# Mutations in a helical minibinder against a DUF5615 family PIN-like protein

Target, a DUF5615 family PIN-like protein from an unclassified Novosphingobium (possibly a single domain): MKFLLDVHIGLRIAQALTDAGHDVLRAVLVCPTDSDAEHIERARAEDRILISEDSDFSDLIFAMGHEPPPALIYIRCDPFEQEAIIKALLEVIEDDRLAGHVAVVTTNQVRFRRFPGHDRRADPWETSQG

Starting binder, 74 residues: SREELEEMIEFVEFFIEVLQEELRDSRRRLRRLRREGSAESRRRIKIVKAKIRRVKRNIRKLKRILRALKAALQ

Structure prediction before any mutation:
Amino acid sequence: MKFLLDVHIGLRIAQALTDAGHDVLRAVLVCPTDSDAEHIERARAEDRILISEDSDFSDLIFAMGHEPPPALIYIRCDPFEQEAIIKALLEVIEDDRLAGHVAVVTTNQVRFRRFPGHDRRADPWETSQG
Amino acid sequence: SREELEEMIEFVEFFIEVLQEELRDSRRRLRRLRREGSAESRRRIKIVKAKIRRVKRNIRKLKRILRALKAALQ
């Protein structure tokens, strides 16, 4: 899978994804001065799942309603909980609910929320509304 | 459309709830760290306080966006 990690996502998470065989782009290394809007646009253009910890939600909300990335993983943990969050992250990237959704990941649970405007009929767990 | 606006409102309400839970959890963690008193705990306190400030700022921003979205729904 292909990921774009925002500037706040540290080396341990990046290394865990790379070690699992994924294509990881670290914003801190390639576009450290880009705005949140520019990171979101790049994730969409390069078909990368965006992983974020601290983003400007106004840009995020508009992008999700218009030209979203394939998915967004939003991490909610203390920086001292890296091992537990890495375990949760590696599980969520295998979850069928991720495409077209935000996954809010904590050490205890994952919550999925459909992007505004995402076609629910495209989800395998949804039935067509007549 | 109205349906798109309603979906956006629900999305913003979802994130506000997530951030309110994070704020509660971070405040609980700050209280634990203050009780511990070690040099490492004092360093972690600075990090958690900064997180609390960012979460509070983001909640305020989302509530403004929510009000604007609800006004546009009328």

The target site combined a nonpolar patch, including Phe57, Ile61, Val102 and Val104, with charged residues such as Asp56, Arg76, Asp78, Arg111 and Arg113. The binder met it with two helices. All structures and binding effects described here were computed rather than measured. Each design was compared with the reference, meaning the best design so far, initially the starting binder.

## 1. Position 7

Aspartate in place of the binder's Glu7 was predicted to be neutral for binding. The shorter side chain, in the first helix, kept the contact with target Pro116 and the hydrogen bond to the Gly117 backbone. New salt bridges to target Arg113 and Arg114 brought no evident benefit, and the reference was unchanged.

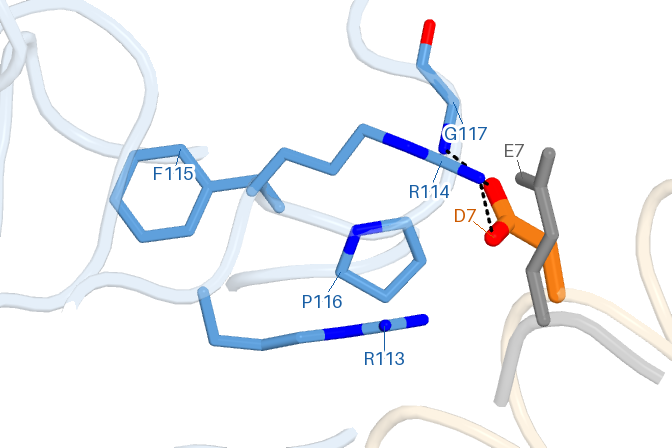
Aspartate (orange) in place of Glu7 (gray), with target Arg113, Arg114, Pro116 and Gly117 in blue. Only one of the repeated predictions is pictured each time, with dashes for its possible hydrogen bonds; the discussion ignores those that don't recur across predictions.

## 2. Positions 11 and 14

Leucine in place of Phe11, with tyrosine in place of Phe14, amounted to a predicted downgrade. Both sat in the first helix, where position 11 lost target Val102 and Arg113, and position 14 lost target Arg111. Reduced packing was a plausible cause, although neither mutation could be blamed alone.

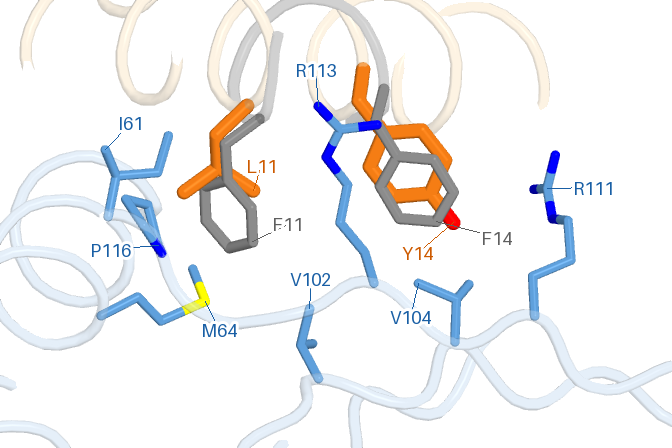
Leucine in place of Phe11 and tyrosine in place of Phe14, with target Ile61, Val102, Arg111 and Arg113.

## 3. Position 14

For glutamate in place of Phe14, the computed verdict was a loss. The ring had rested against target Val104, Arg111 and Arg113, whereas glutamate made only a salt bridge to Arg113. Charge pairing apparently could not replace that packing. Binder Lys51 also lost its bonds to target Cys77 and Asp78.

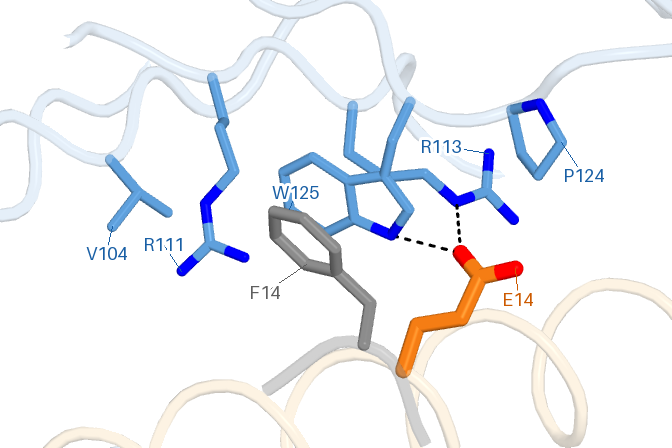
Glutamate in place of Phe14, with target Val104, Arg111 and Arg113.

## 4. Position 14

Leucine in place of Phe14 was predicted to be strongly detrimental to binding. Of the ring's target partners, only Arg113 remained. Hydrophobicity alone therefore seemed insufficient: leucine offered neither a flat aromatic face for the arginines to lie against nor the charge that may have partly compensated in the glutamate design.

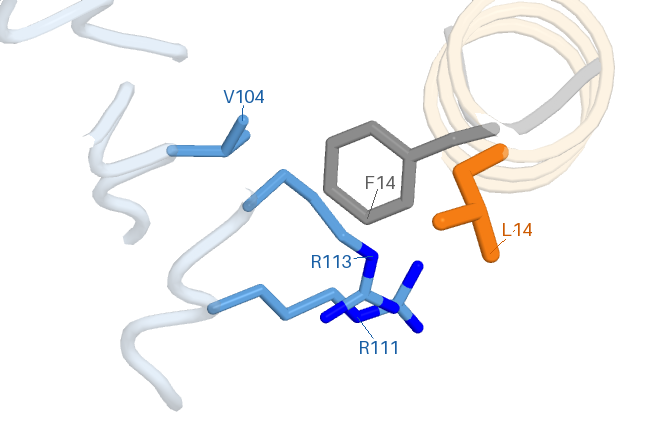
Leucine in place of Phe14, with target Val104, Arg111 and Arg113.

## 5. Position 22

Glutamine in place of Glu22, in the first helix, emerged as a neutral mutation in the predictions. The amide stayed against target Arg76 and added a hydrogen bond to Tyr74, while binder Lys51 lost its salt bridge to target Asp78. These changes may have offset each other, and the mutation was not kept.

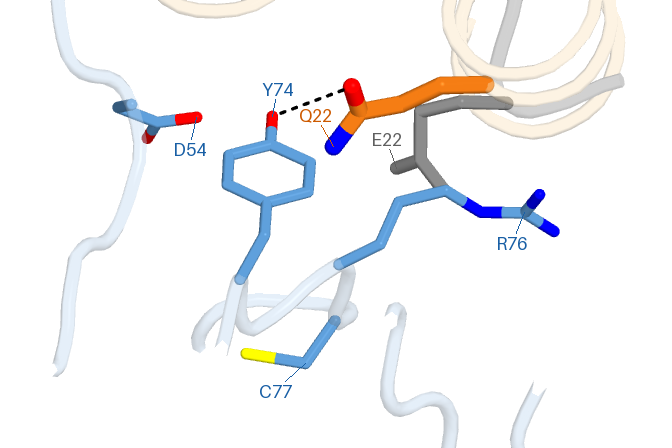
Glutamine in place of Glu22, with target Tyr74 and Arg76.

## 6. Position 11

Arginine in place of Phe11 returned a large predicted loss. The phenylalanine had contacted target Ile61, Met64, Val102, Arg113 and Pro116. The mutant could not be placed reliably on the target, so its contacts were unknown. A positive charge probably suited this largely nonpolar pocket poorly, especially beside Arg113.

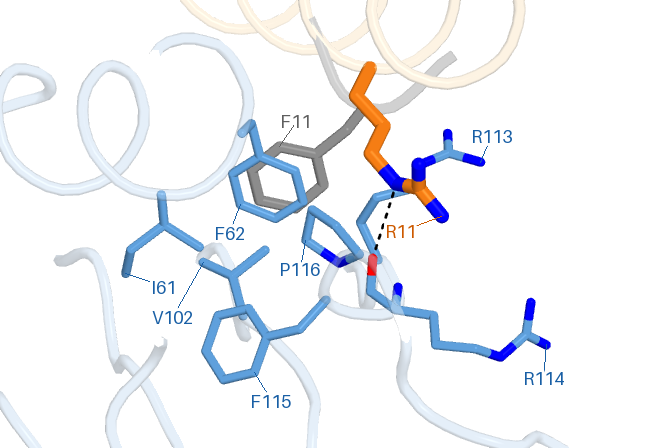
Arginine in place of Phe11, with target Ile61, Val102, Arg113 and Pro116.

## 7. Positions 11 and 55

Applied together, leucine in place of Phe11 and isoleucine in place of Val55 were predicted to weaken binding. Leucine lost target Met64 and Val102. In the second helix, isoleucine grazed target Arg76, where valine had made no lasting contact. Both designs carrying Leu11 thus lost Val102, suggesting insufficient reach, though that mutation was never tested alone.

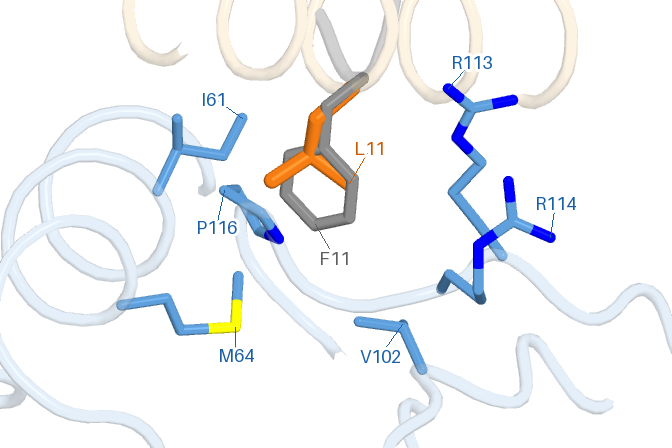
Leucine in place of Phe11, with target Ile61, Met64, Val102 and Pro116.

## 8. Positions 14 and 62

Glutamine in place of Phe14, with phenylalanine in place of Leu62, was a severe predicted downgrade. Leu62, in the binder's second helix, had lain against target Phe57. No dependable bound arrangement emerged, so removal of the ring at 14, added bulk at 62 or both could have been responsible.

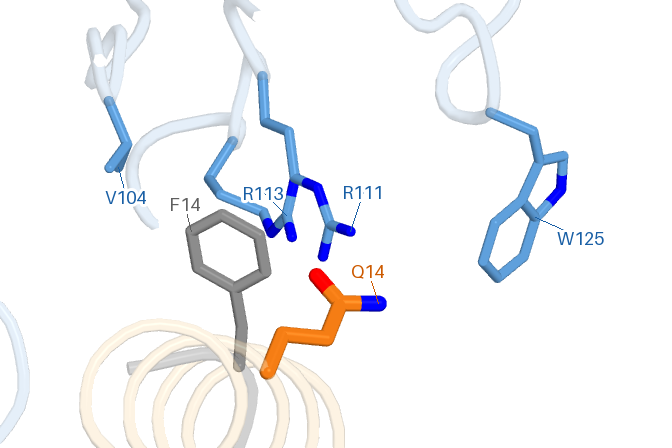
Glutamine in place of Phe14, with target Val104, Arg111 and Arg113.

## 9. Positions 10 and 61

For methionine in place of Glu10 and tyrosine in place of Lys61, the computed verdict was a loss. Each helix gave up a salt bridge, Glu10 to target Arg113 and Lys61 to target Asp56. Methionine still lay against Arg113, while tyrosine only brushed target Phe57. New nonpolar contacts from binder Phe15 and Ile65 apparently did not compensate.

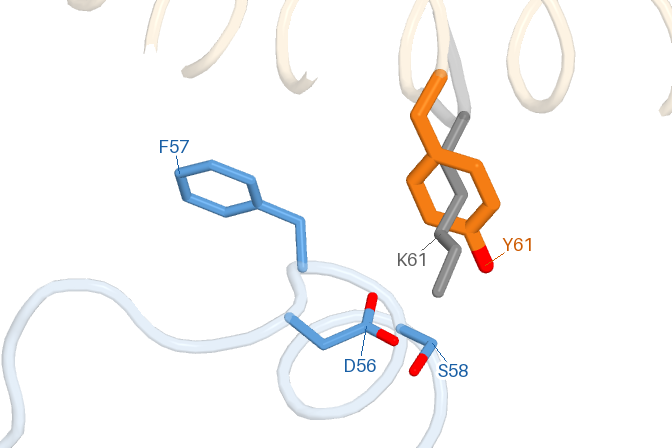
Tyrosine in place of Lys61, with target Asp56, Phe57 and Ser58.

## 10. Position 58

Glutamate in place of Asn58, in the second helix, was predicted to be beneficial for binding. Asparagine had contacted target Phe57, whereas glutamate formed a salt bridge with target Arg76. That attraction presumably outweighed repulsion from nearby target Asp56. Other contacts shifted too, with binder Phe14 reaching target Phe112 and binder Glu21 hydrogen bonding to target Gln109. This design became the reference.

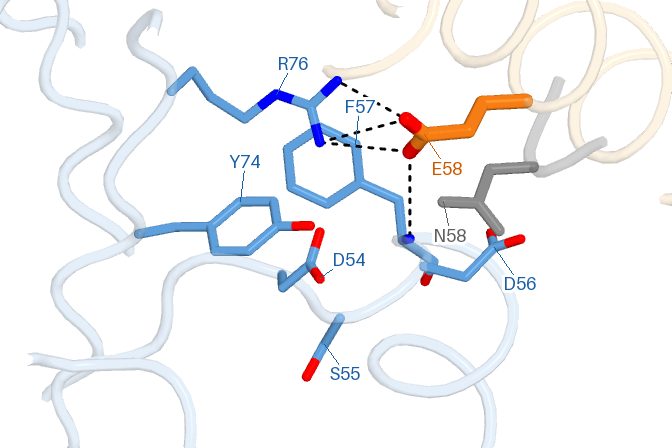
Glutamate in place of Asn58, with target Asp56, Phe57 and Arg76.

## 11. Positions 14 and 62

Valine in place of Phe14, with phenylalanine in place of Leu62, represented a large predicted downgrade from the new reference. Phe14 had spanned target Val104, Arg111, Phe112 and Arg113, and Leu62 had met target Phe57 and Ser58. The mutant complex was too uncertain to interpret. Valine was plausibly too small, but the mutation at 62, shared with design 8, may also have contributed.

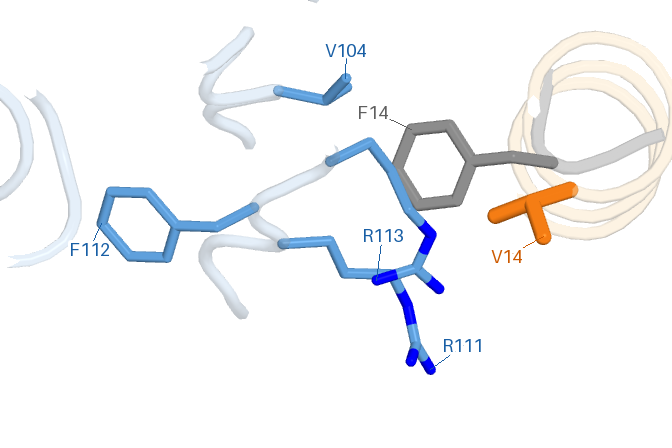
Valine in place of Phe14, with target Val104, Arg111, Phe112 and Arg113.

## 12. Positions 18 and 19

Isoleucine in place of Val18 and lysine in place of Leu19 drew a neutral prediction. In the first helix, position 18 switched from target Arg111 to Val104. Lysine preserved the contact with target Phe57 and hydrogen bonded to Tyr74 and the Ser55 backbone. However, binder Phe14 lost target Arg111 and Phe112, perhaps cancelling those gains. Neither mutation was retained.

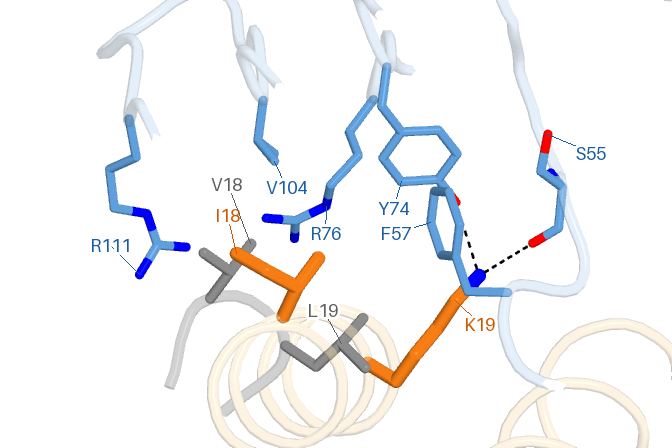
Isoleucine in place of Val18 and lysine in place of Leu19, with target Ser55, Phe57, Tyr74 and Val104.

## 13. Positions 8 and 62

Phenylalanine in place of Met8 and tyrosine in place of Leu62 were together predicted to be detrimental. Position 8 moved from target Ile61 and Pro116 to Phe62 and Ala63, while the tyrosine only skimmed target Ser55 and Asp59. The binder shifted, and its Phe11 lost target Ile61, Met64 and Phe115. The larger rings may have disturbed how the helices were seated.

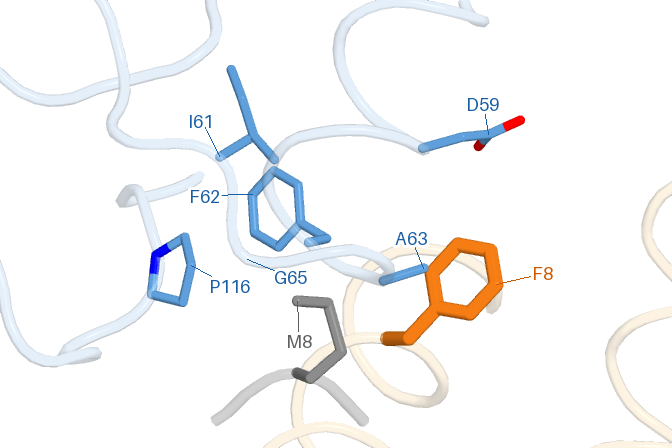
Phenylalanine in place of Met8, with target Ile61, Phe62, Ala63 and Pro116.

## 14. Positions 14 and 15

Tryptophan in place of both Phe14 and Phe15 was a downgrade to modelled binding. Position 14 kept its partners, but position 15 exchanged target Phe57, Ile61 and Val102 for Ser55, Tyr74 and Val104. Binder Phe11 and Val12 also lost some of their contacts. The patch seemed to accommodate the extra bulk poorly, although the two mutations were not separated.

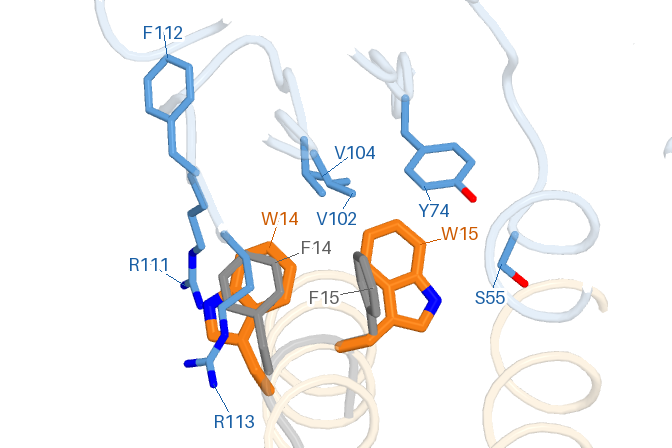
Tryptophan in place of Phe14 and Phe15, with target Tyr74, Val102, Val104 and Arg113.

## 15. Positions 8 and 29

For leucine in place of Met8 and lysine in place of Arg29, the computed verdict was a gain. Early in the first helix, leucine made only slight contact with target Ile61 and left Pro116. Farther along, lysine reproduced the arginine's salt bridges to target Asp78 and Glu81 and its contact with Phe80. The contacts did not explain the improvement, and neither mutation could be credited alone. Both joined Glu58 in the reference.

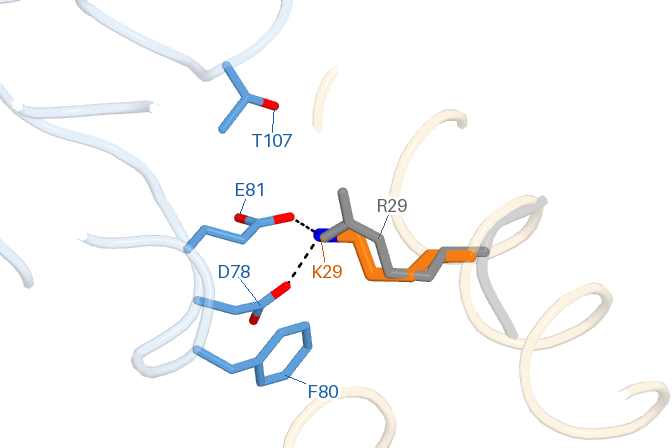
Lysine in place of Arg29, with target Asp78, Phe80 and Glu81.

## 16. Position 18

Glutamate in place of Val18 was predicted to be highly detrimental to binding. It kept valine's contacts with target Val104 and Arg111 and added a salt bridge to Arg111. Elsewhere, binder Glu22 lost its salt bridge to target Arg76, and binder Leu62 left target Ser58. Stripping water from a carboxylate beside nonpolar Val104 may have cost more than the new pairing returned.

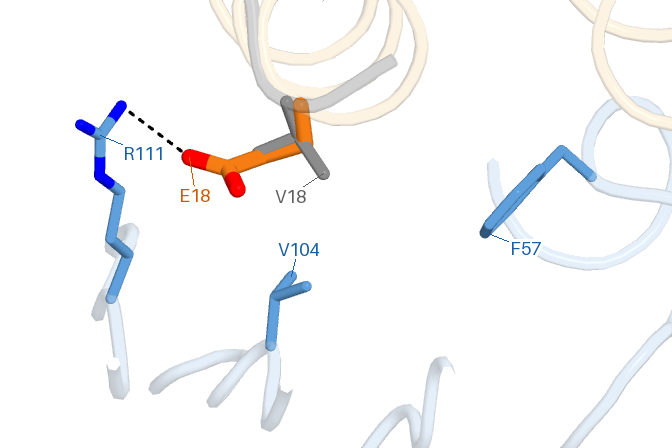
Glutamate in place of Val18, with target Phe57, Val104 and Arg111.

## Final design and target preferences

Design 15 was predicted to be the best overall, carrying leucine in place of Met8, lysine in place of Arg29 and glutamate in place of Asn58. Its interface was modelled with confidence.

Final binder: SREELEELIEFVEFFIEVLQEELRDSRRKLRRLRREGSAESRRRIKIVKAKIRRVKREIRKLKRILRALKAALQ

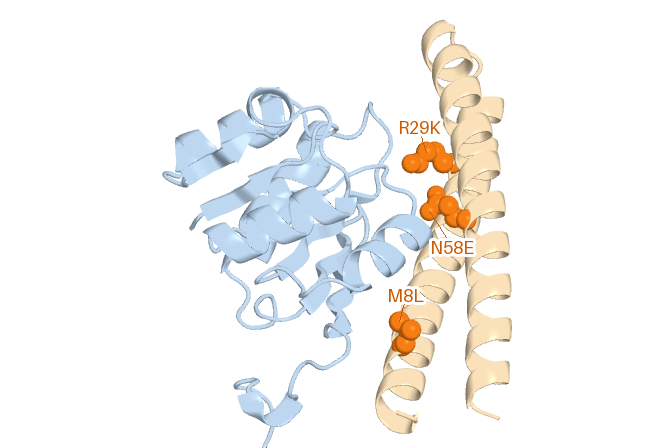
The final complex, with the target in pale blue, the binder in pale orange and the mutated side chains as orange spheres.

The predictions favored a core of phenylalanines at binder positions 11, 14 and 15, covering the target's nonpolar patch and adjoining arginines. Single mutations supported this at 11 and 14, whereas 15 was changed only in a pair. Beside the core, they favored a compact nonpolar residue at 18 and, less certainly, leucine at 62.

Around that core, the predictions favored complementary charges, most clearly glutamate at 58 facing target Arg76. The best design also paired binder Glu10, Glu21 and Glu22 with target arginines, and binder Lys29, Lys51 and Lys61 with target acids. Positions 7 and 22 tolerated conservative mutations. The predictions argued against smaller side chains at 11 or 14, against the charges tried at 11, 14 and 18 even where a salt bridge formed, and, from paired mutations only, against added aromatic bulk at 8, 14, 15 and 62.